Mutating a nanobody against a TIGR03792 family protein

The target is a TIGR03792 family protein from Rhodobacterales, possibly a single domain of it. Its binding site combines helices, strands and loops, with greasy side chains lying among charged ones. Structures and outcomes here are all computed, so every statement about binding rests on a predicted interface and none on measurement.

Target sequence: MVIEHLTVRVPLSLQAAYLANDAAIWTATLAAQPGFISKETWRDAATPEMLHLIIRWASRDQWKAVPRATLEATESAFAAALGQSIPIQSCTDLDVLTPVA

Starting nanobody: QVQLVESGGGSVQAGGSLRLSCAASGQTSSLKLMGWFRQAPGKEREGVAALLTQNGNTYYADSVKGRFTVSLDNAKNTVYLQMNSLKPEDTALYYCAAVTELYRYDWYLSNPDYWGQGTQVTVSA

Here is the predicted structure of the unmutated complex.
Amino acid sequence: MVIEHLTVRVPLSLQAAYLANDAAIWTATLAAQPGFISKETWRDAATPEMLHLIIRWASRDQWKAVPRATLEATESAFAAALGQSIPIQSCTDLDVLTPVA
Amino acid sequence: QVQLVESGGGSVQAGGSLRLSCAASGQTSSLKLMGWFRQAPGKEREGVAALLTQNGNTYYADSVKGRFTVSLDNAKNTVYLQMNSLKPEDTALYYCAAVTELYRYDWYLSNPDYWGQGTQVTVSA
């Protein structure tokens, strides 16, 4: 199991629209992909305009297998729905460590 | 404000290897993704490989997976493309490219902010 951790800066006044469109467009698209497990969005307590997108994948191979055309089309639809493009501040690739029983 | 200069192109026989270099200068701290495109005669320019400067994550076109390796020397602000098992269809003008803003699709360098001049790679049968 792996985590795709994205951070984005979204003005407070835009966050409701961002979350609604992200769920309807990005999360809906990713949920149809093999290996998608879940997605959560966390607001940074110290920097409320910073959102953390936490995406769980069954494997890195499945995450990295999402077609580029799908990613481009999804981002284009998301930007159109939001009325602007919001760049990613960072992307971090994380392994989920499980204690050996 | 960012300049990209490629080197290392040349001629090689099929099955051979070449290593391309791309030195970045100027405001290099703004670069989020660096990588390589190529353009063969009569074809559209296509993405080859890319690397995230933050954590070193890499992306490859399916046609080069397992044969090409992209890497970064942070101290020199230089990205490399190691090309192994070269085929005649790899013949192209190879461009270094970079972006300053990252989107979820940018793993493939779909809209670079900066381009190098290009370096020719020719692979003989």
């Amino acid at each position: 199991m792996v985590i795709e951790h994205l951070t984005v800066r979204v003005p407070l006044s835009l966050q409701a629209a961002y979350l609604a469109n992200d769920a309807a467009i990005w999360t809906a698209t990713l949920a149809a992909q093999p290996g998608f497990i879940s997605k959560e969005t966390w607001r940074d307590a110290a920097t409320p305009e910073m959102l953390h997108l936490i995406i769980r994948w069954a494997s890195r191979d499945q995450w990295k297998a999402v077609p580029r055309a799908t990613l481009e089309a999804t981002e284009s639809a998301f930007a159109a729905a939001l009325g602007q493009s919001i760049p990613i501040q960072s992307c971090t690739d994380l392994d989920v460590l499980t204690p050996v029983a | 404000q960012v300049q990209l200069v490629e080197s290392g192109g040349g001629s090689v026989q099929a099955g051979g290897s070449l290593r391309l270099s791309c030195a970045a200068s100027g405001q290099t701290s703004s670069l989020k993704l660096m990588g390589w495109f190529r353009q063969a005669p009569g074809k559209e320019r296509e993405g080859v490989a890319a690397l995230l400067t933050q954590n070193g994550n890499t992306y490859y076109a399916d046609s080069v997976k397992g044969r090409f390796t992209v890497s970064l020397d942070n101290a020199k602000n230089t990205v490399y493309l190691q090309m192994n098992s070269l085929k005649p269809e790899d013949t192209a003008l190879y461009y270094c490219a970079a972006v300053t803003e990252l989107y979820r699709y940018d793993w493939y360098l779909s809209n670079p902010d900066y381009w190098g001049q290009g370096t020719q790679v020719t692979v003989s049968a």

Numbering is sequential along each chain, without an antibody scheme. The starting binder engages mainly through CDR3, whose Leu102 forms a backbone-to-backbone hydrogen bond with target Ile88. Mutations are always in the binder, and each mutant is compared with the reference, the best design so far.

Q: What happens when CDR3 Arg104 changes to Lys?

A: Predicted affinity decreases. Arg104 lies against target Leu6, Trp26 and Ile88 and forms a salt bridge with Asp22, despite nearby Lys39. The mutant cannot be placed reliably. Lys keeps the charge, so charge alone seems insufficient here.

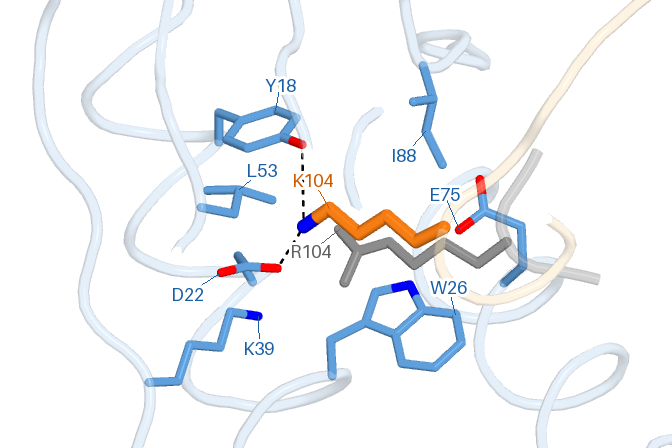
Arg104 to Lys near target Asp22, Trp26 and Ile88, with the old side chain gray, the new one orange and target residues blue. Dashes in these pictures mark polar contacts in a single prediction; a bond that most other predictions lack is treated as absent in the text.

Q: How does Glu101 to Phe, also in CDR3, fare?

A: It is expected to reduce affinity. Glu101 rests against target Pro87. Aromatic rings often suit proline, but this mutant has no dependable pose, leaving the cause unclear.

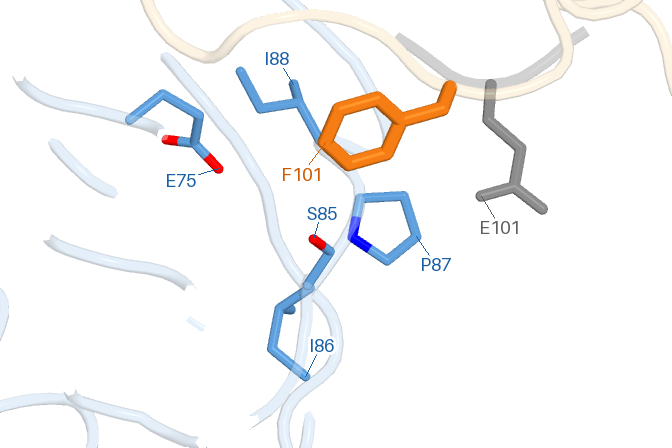
Glu101 to Phe beside target Ile86, Pro87 and Ile88.

Q: What about Gln54 to Tyr in CDR2, with Ser110 to Gln in CDR3?

A: Predicted binding is essentially unchanged. Gln54 only grazes target Ser90 and Cys91, whereas Tyr lies against Ser90 and hydrogen-bonds to the Cys91 backbone. Position 110 loses its faint contact with target Arg68. The reference stays.

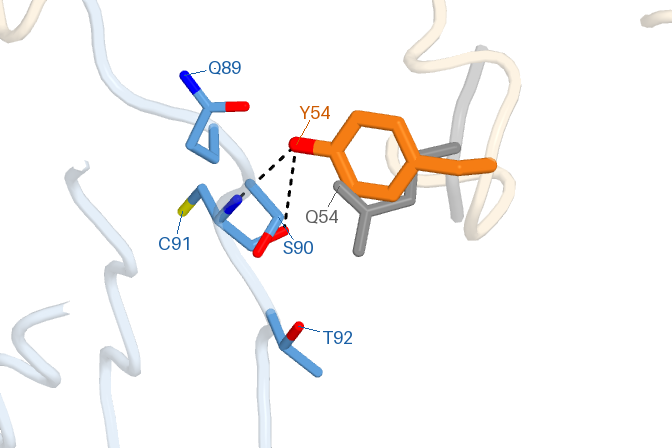
Gln54 to Tyr near target Ser90 and Cys91.

Q: What follows from Asn57 to Arg in CDR2, with Tyr108 to Glu in CDR3?

A: Predicted affinity stays about level. Arg57 turns a glancing contact with target Asp93 into a salt bridge, but approaches the similarly charged Arg60. Glu108 gives up most of Tyr's contact with target Arg68, and binder Arg104 leaves Ile88. Gains and losses may cancel, and neither mutation is kept.

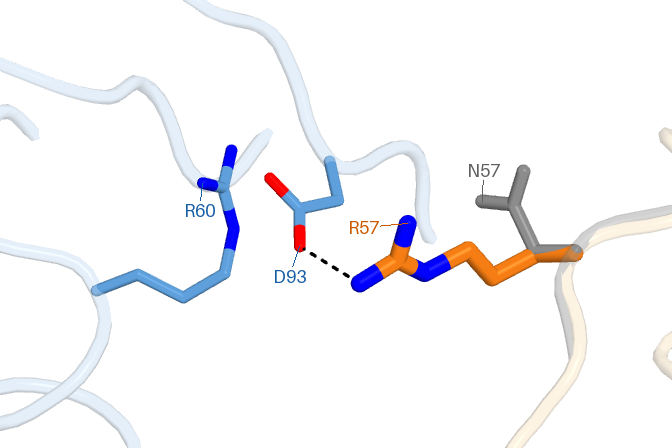
Asn57 to Arg near target Arg60 and Asp93, with the old binder laid onto the new pose.

Q: How do Gln54 to Lys and Arg104 to His perform together?

A: The mutant is predicted to bind more weakly. Its placement is too uncertain to read contacts from. Shorter and mostly neutral, His would struggle to reproduce Arg104's salt bridge with target Asp22, although Lys54 may also contribute.

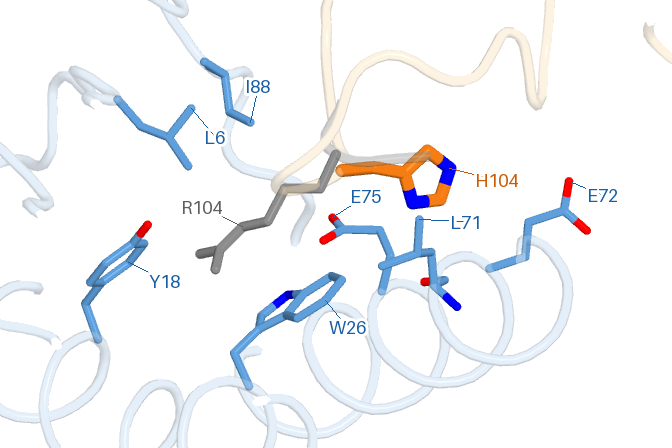
Arg104 to His near target Leu6, Trp26 and Ile88.

Q: What is the effect of Trp107 to Arg with Ser110 to Thr, both in CDR3?

A: The pair is predicted to boost binding. Trp107 touches target Cys91, while Arg instead lies along Lys64 and Leu71 and hydrogen-bonds to the backbone of Lys64 and Val66. Thr110 sits more firmly against target Arg68 than Ser does. Either change could outweigh binder Arg104 losing Ile88, and both enter the reference.

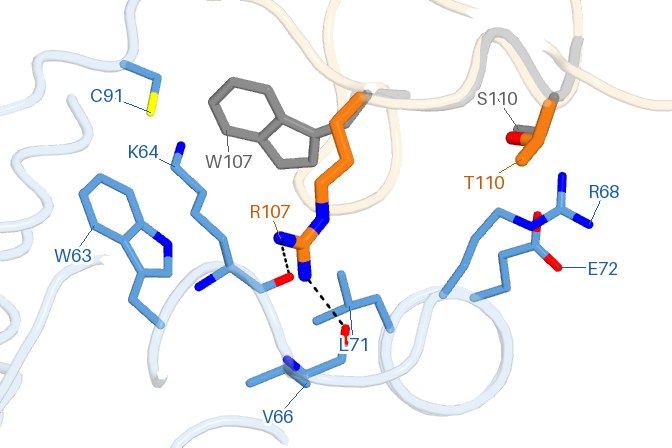
Trp107 to Arg and Ser110 to Thr near target Lys64, Val66, Arg68 and Leu71.

Q: What comes of combining Tyr59 to Arg in CDR2 with Leu102 to Tyr, Arg104 to Val and Arg107 back to Trp?

A: Predicted affinity increases, and the pose shifts. Val104 lies against target Leu71 and Glu75, giving up Arg's contacts with Leu6, Trp26, Tyr18 and Asp22. Binder Tyr105 moves the opposite way, leaving Leu71, Glu72 and Glu75 to touch Leu6 and hydrogen-bond to Asp22. Binder Tyr103 gains Glu75.

Tyr102 keeps Leu's hold on target Ile88 and adds a hydrogen bond to the Cys91 backbone. Arg59 presses closer to target Lys64 despite their like charges, and Trp107 returns to Cys91. A neutral ring may suit the partly greasy region around Asp22 better than Arg does, but no single mutation can be credited. All four carry forward.

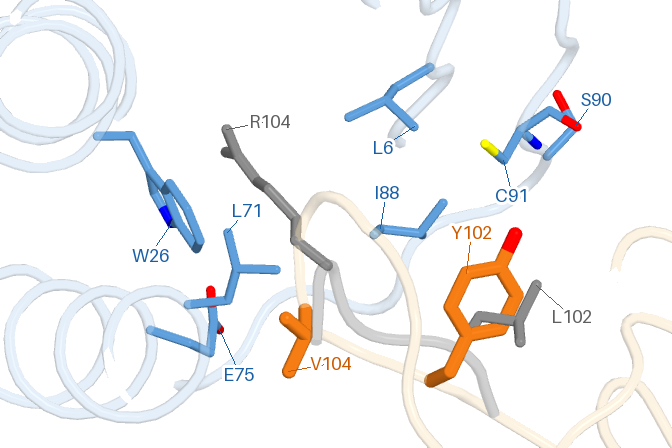
Arg104 to Val and Leu102 to Tyr near target Leu71, Glu75, Ile88 and Cys91.

Q: What about Asn55 to Gly in CDR2, with Asp106 to Asn in CDR3?

A: Predicted binding is improved. Gly55 drops a hydrogen bond to the target Cys91 backbone. Asn106 keeps Asp's contacts with target Trp63 and Leu71, loses the Lys64 salt bridge, and gains hydrogen bonds to Glu4 and the Trp63 backbone. Removing a negative charge beside Glu4 plausibly helps, though it is not tested alone. Binder Tyr108 also gains Glu72, while Arg59 eases off Lys64. Both mutations are kept.

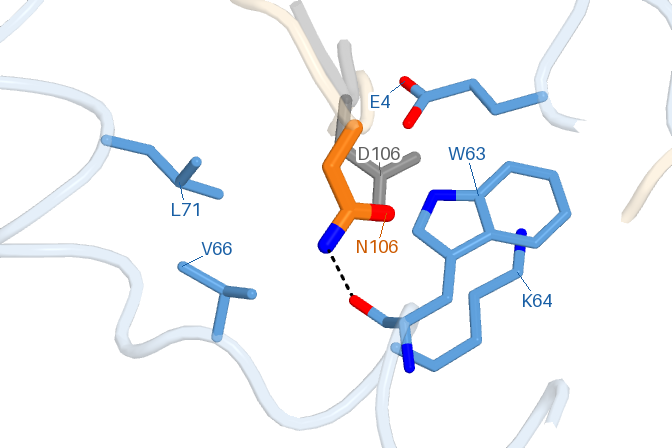
Asp106 to Asn near target Glu4, Trp63 and Lys64.

Q: What does Leu33 to Ala in CDR1 do?

A: It is expected to enhance affinity. Neither side chain steadily touches the target, so the effect is presumably indirect, perhaps by letting the loops resettle. In CDR2, Asn57 gains a hydrogen bond to the target Cys91 backbone, Thr58 to Lys64, and Arg59 to the Val66 backbone. Some contacts fade, including binder Leu52 with Cys91 and Tyr105 with Leu53. Ala33 joins the reference.

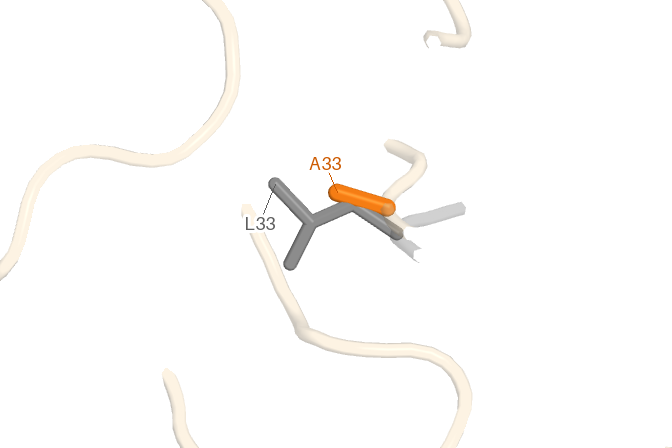
Leu33 to Ala, with no target residue close enough to be drawn.

Q: How does CDR3 Tyr103 to Leu compare?

A: This mutation is predicted to diminish binding. Tyr103 spans target Glu75, Ser85, Ile86 and Pro87, whereas Leu reaches only Pro87, which binder Glu101 now loses. Small gains elsewhere do not compensate, suggesting that this surface favors a broad ring.

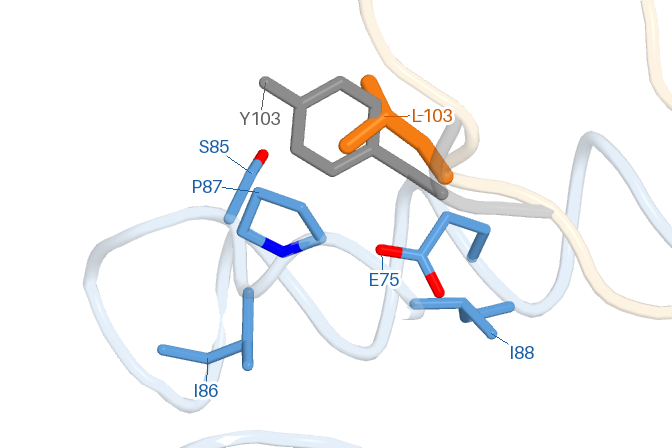
Tyr103 to Leu near target Glu75, Ser85, Ile86 and Pro87.

Q: What happens with Tyr102 to Phe and Tyr105 to Val?

A: Predicted affinity decreases sharply. Phe102 holds target Ile88 but, lacking a hydroxyl, loses the Cys91 bond. In the reference, Tyr105 nestles among target Leu6, Trp26, Leu30, Ile55 and Ile88 and hydrogen-bonds to Asp22 and Lys39. Val retains only Leu6. Vacating that pocket probably costs most, though binder Arg59 and Trp107 also lose hydrogen bonds.

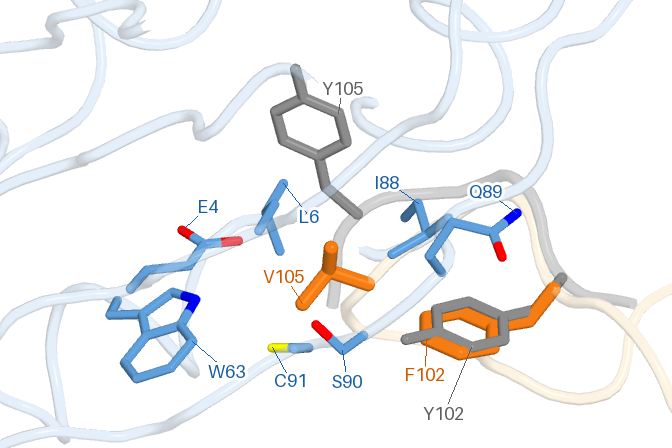
Tyr105 to Val and Tyr102 to Phe near target Leu6, Ile88 and Cys91.

Q: And Tyr102 to Met with Tyr105 to Phe?

A: This mutant is predicted to bind far more weakly. Met102 likewise keeps target Ile88 and loses Cys91. Phe105 touches only target Glu4 and Leu6, despite its ring. The Tyr105 hydroxyl may therefore anchor the ring in the pocket by bonding to Asp22 and Lys39, but the change at 102 prevents a clean test.

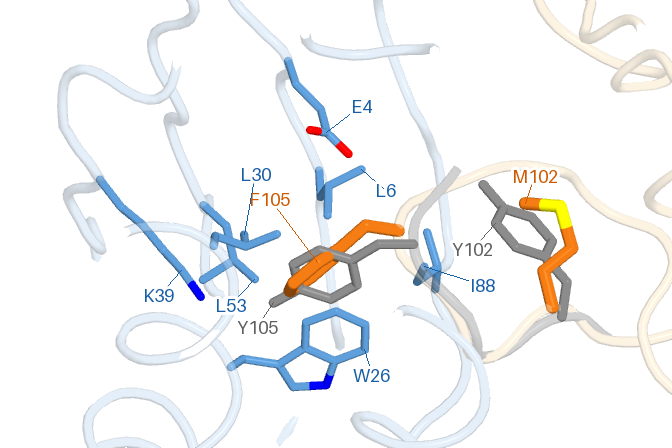
Tyr105 to Phe and Tyr102 to Met near target Glu4, Leu6, Lys39 and Ile88.

Q: What results from Tyr103 to Val with Asn106 to Val?

A: Predicted binding is greatly reduced, and no trustworthy pose emerges. Val is probably too small to cover the target surface around Pro87 as Tyr103 does, and its side chain cannot replace Asn106's hydrogen bond to the Trp63 backbone. Either loss could matter.

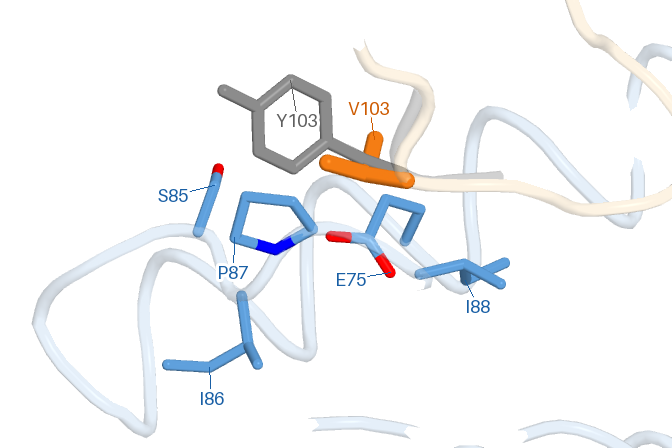
Tyr103 to Val near target Glu75, Ile86 and Pro87.

Q: How about Arg59 to Glu, Val104 to Ile, Asn106 to Phe and Thr110 to Gly?

A: Together they are expected to reduce affinity substantially. Glu59 trades hydrogen bonds with the target Lys64 and Val66 backbone for a salt bridge with Arg68. Ile104 adds Trp26 to Val's contacts, Phe106 leaves Trp63 for Lys64 and Leu71, and Gly110 loses Thr's hydrogen bond to Glu72. Binder Tyr105 also slips off Ile88. The added greasy contact seems a poor exchange for these hydrogen bonds.

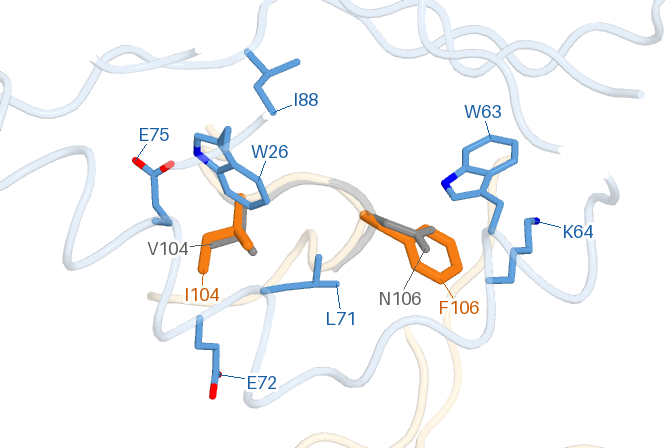
Val104 to Ile and Asn106 to Phe near target Trp26, Trp63, Lys64 and Leu71.

Q: What do Asn57 to Gly and Tyr102 to Gly bring?

A: Predicted affinity falls steeply, with the pose left uncertain. Both original residues hydrogen-bond to the target Cys91 backbone, and Tyr102 also covers Ile88. Glycine removes those side chains and may loosen the loops.

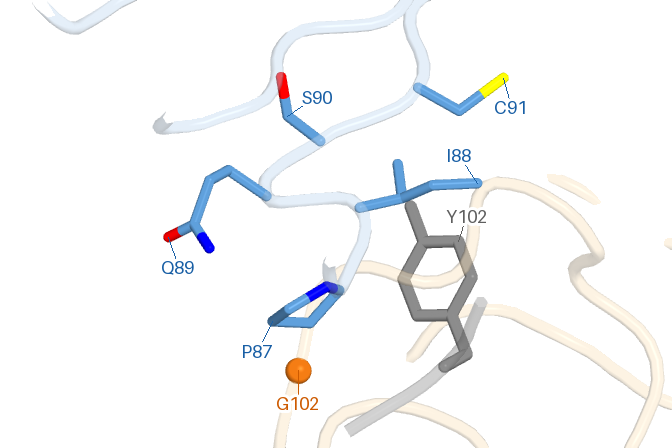
Tyr102 to Gly near target Ile88 and Cys91, with the mutant laid onto the earlier design's pose.

Q: What is the outcome of Thr58 to Arg, Tyr103 to Phe, Tyr105 to Val and Trp107 to Glu?

A: The combination is predicted to diminish binding strongly. Arg58 loses the bond to target Lys64, and Val105 again reaches little of the pocket, touching only Glu4 and Leu6. Glu107 forms a salt bridge with target Arg68 but replaces Trp's hydrogen bond to Glu72 with a like-charge encounter. Phe103 preserves Tyr's contacts, so it is the least likely cause.

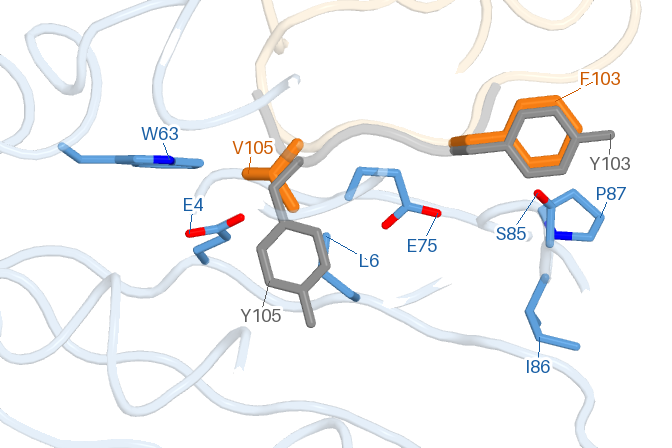
Tyr105 to Val and Tyr103 to Phe near target Glu4, Leu6, Ile86 and Pro87.

The best design overall carries Leu33 to Ala, Asn55 to Gly, Tyr59 to Arg, Leu102 to Tyr, Arg104 to Val, Asp106 to Asn and Ser110 to Thr. Its interface is confidently modelled, and it is predicted to bind far more tightly than the starting nanobody.

Final sequence: QVQLVESGGGSVQAGGSLRLSCAASGQTSSLKAMGWFRQAPGKEREGVAALLTQGGNTRYADSVKGRFTVSLDNAKNTVYLQMNSLKPEDTALYYCAAVTEYYVYNWYLTNPDYWGQGTQVTVSA

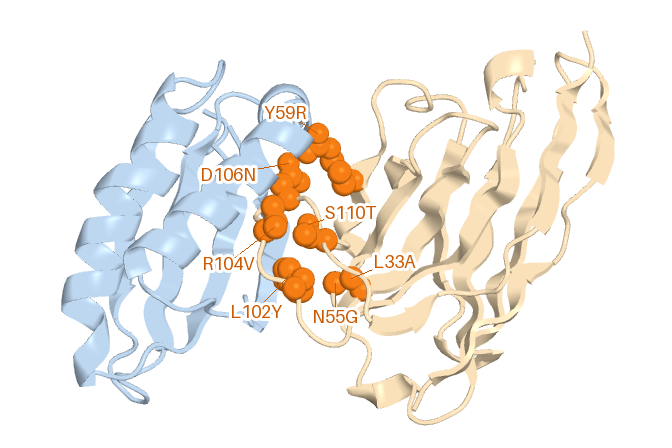
The whole final complex, with the target pale blue, the binder pale orange and side chains that differ from the start as orange spheres.

For this target, the predictions favor an aromatic-rich CDR3. Binder Tyr105 fills the greasy pocket around target Leu6 and Trp26 while bonding to Asp22 and Lys39. Tyr102 pairs its backbone with Ile88 and reaches Cys91, a broad ring at 103 covers Ser85 to Pro87, and compact Val104 rests against Leu71.

Around that core, they favor hydrogen-bonding partners: neutral Asn106 at target Trp63, Trp107 and Thr110 at Glu72, and CDR2 residues 57 to 59 at Cys91, Lys64 and Val66. A small residue at 33 appears to help indirectly. The predictions argue against shrinking the rings at 102, 103 and 105, dropping the hydroxyls at 102 and 105 together, or trading established hydrogen bonds for extra bulk or a new salt bridge.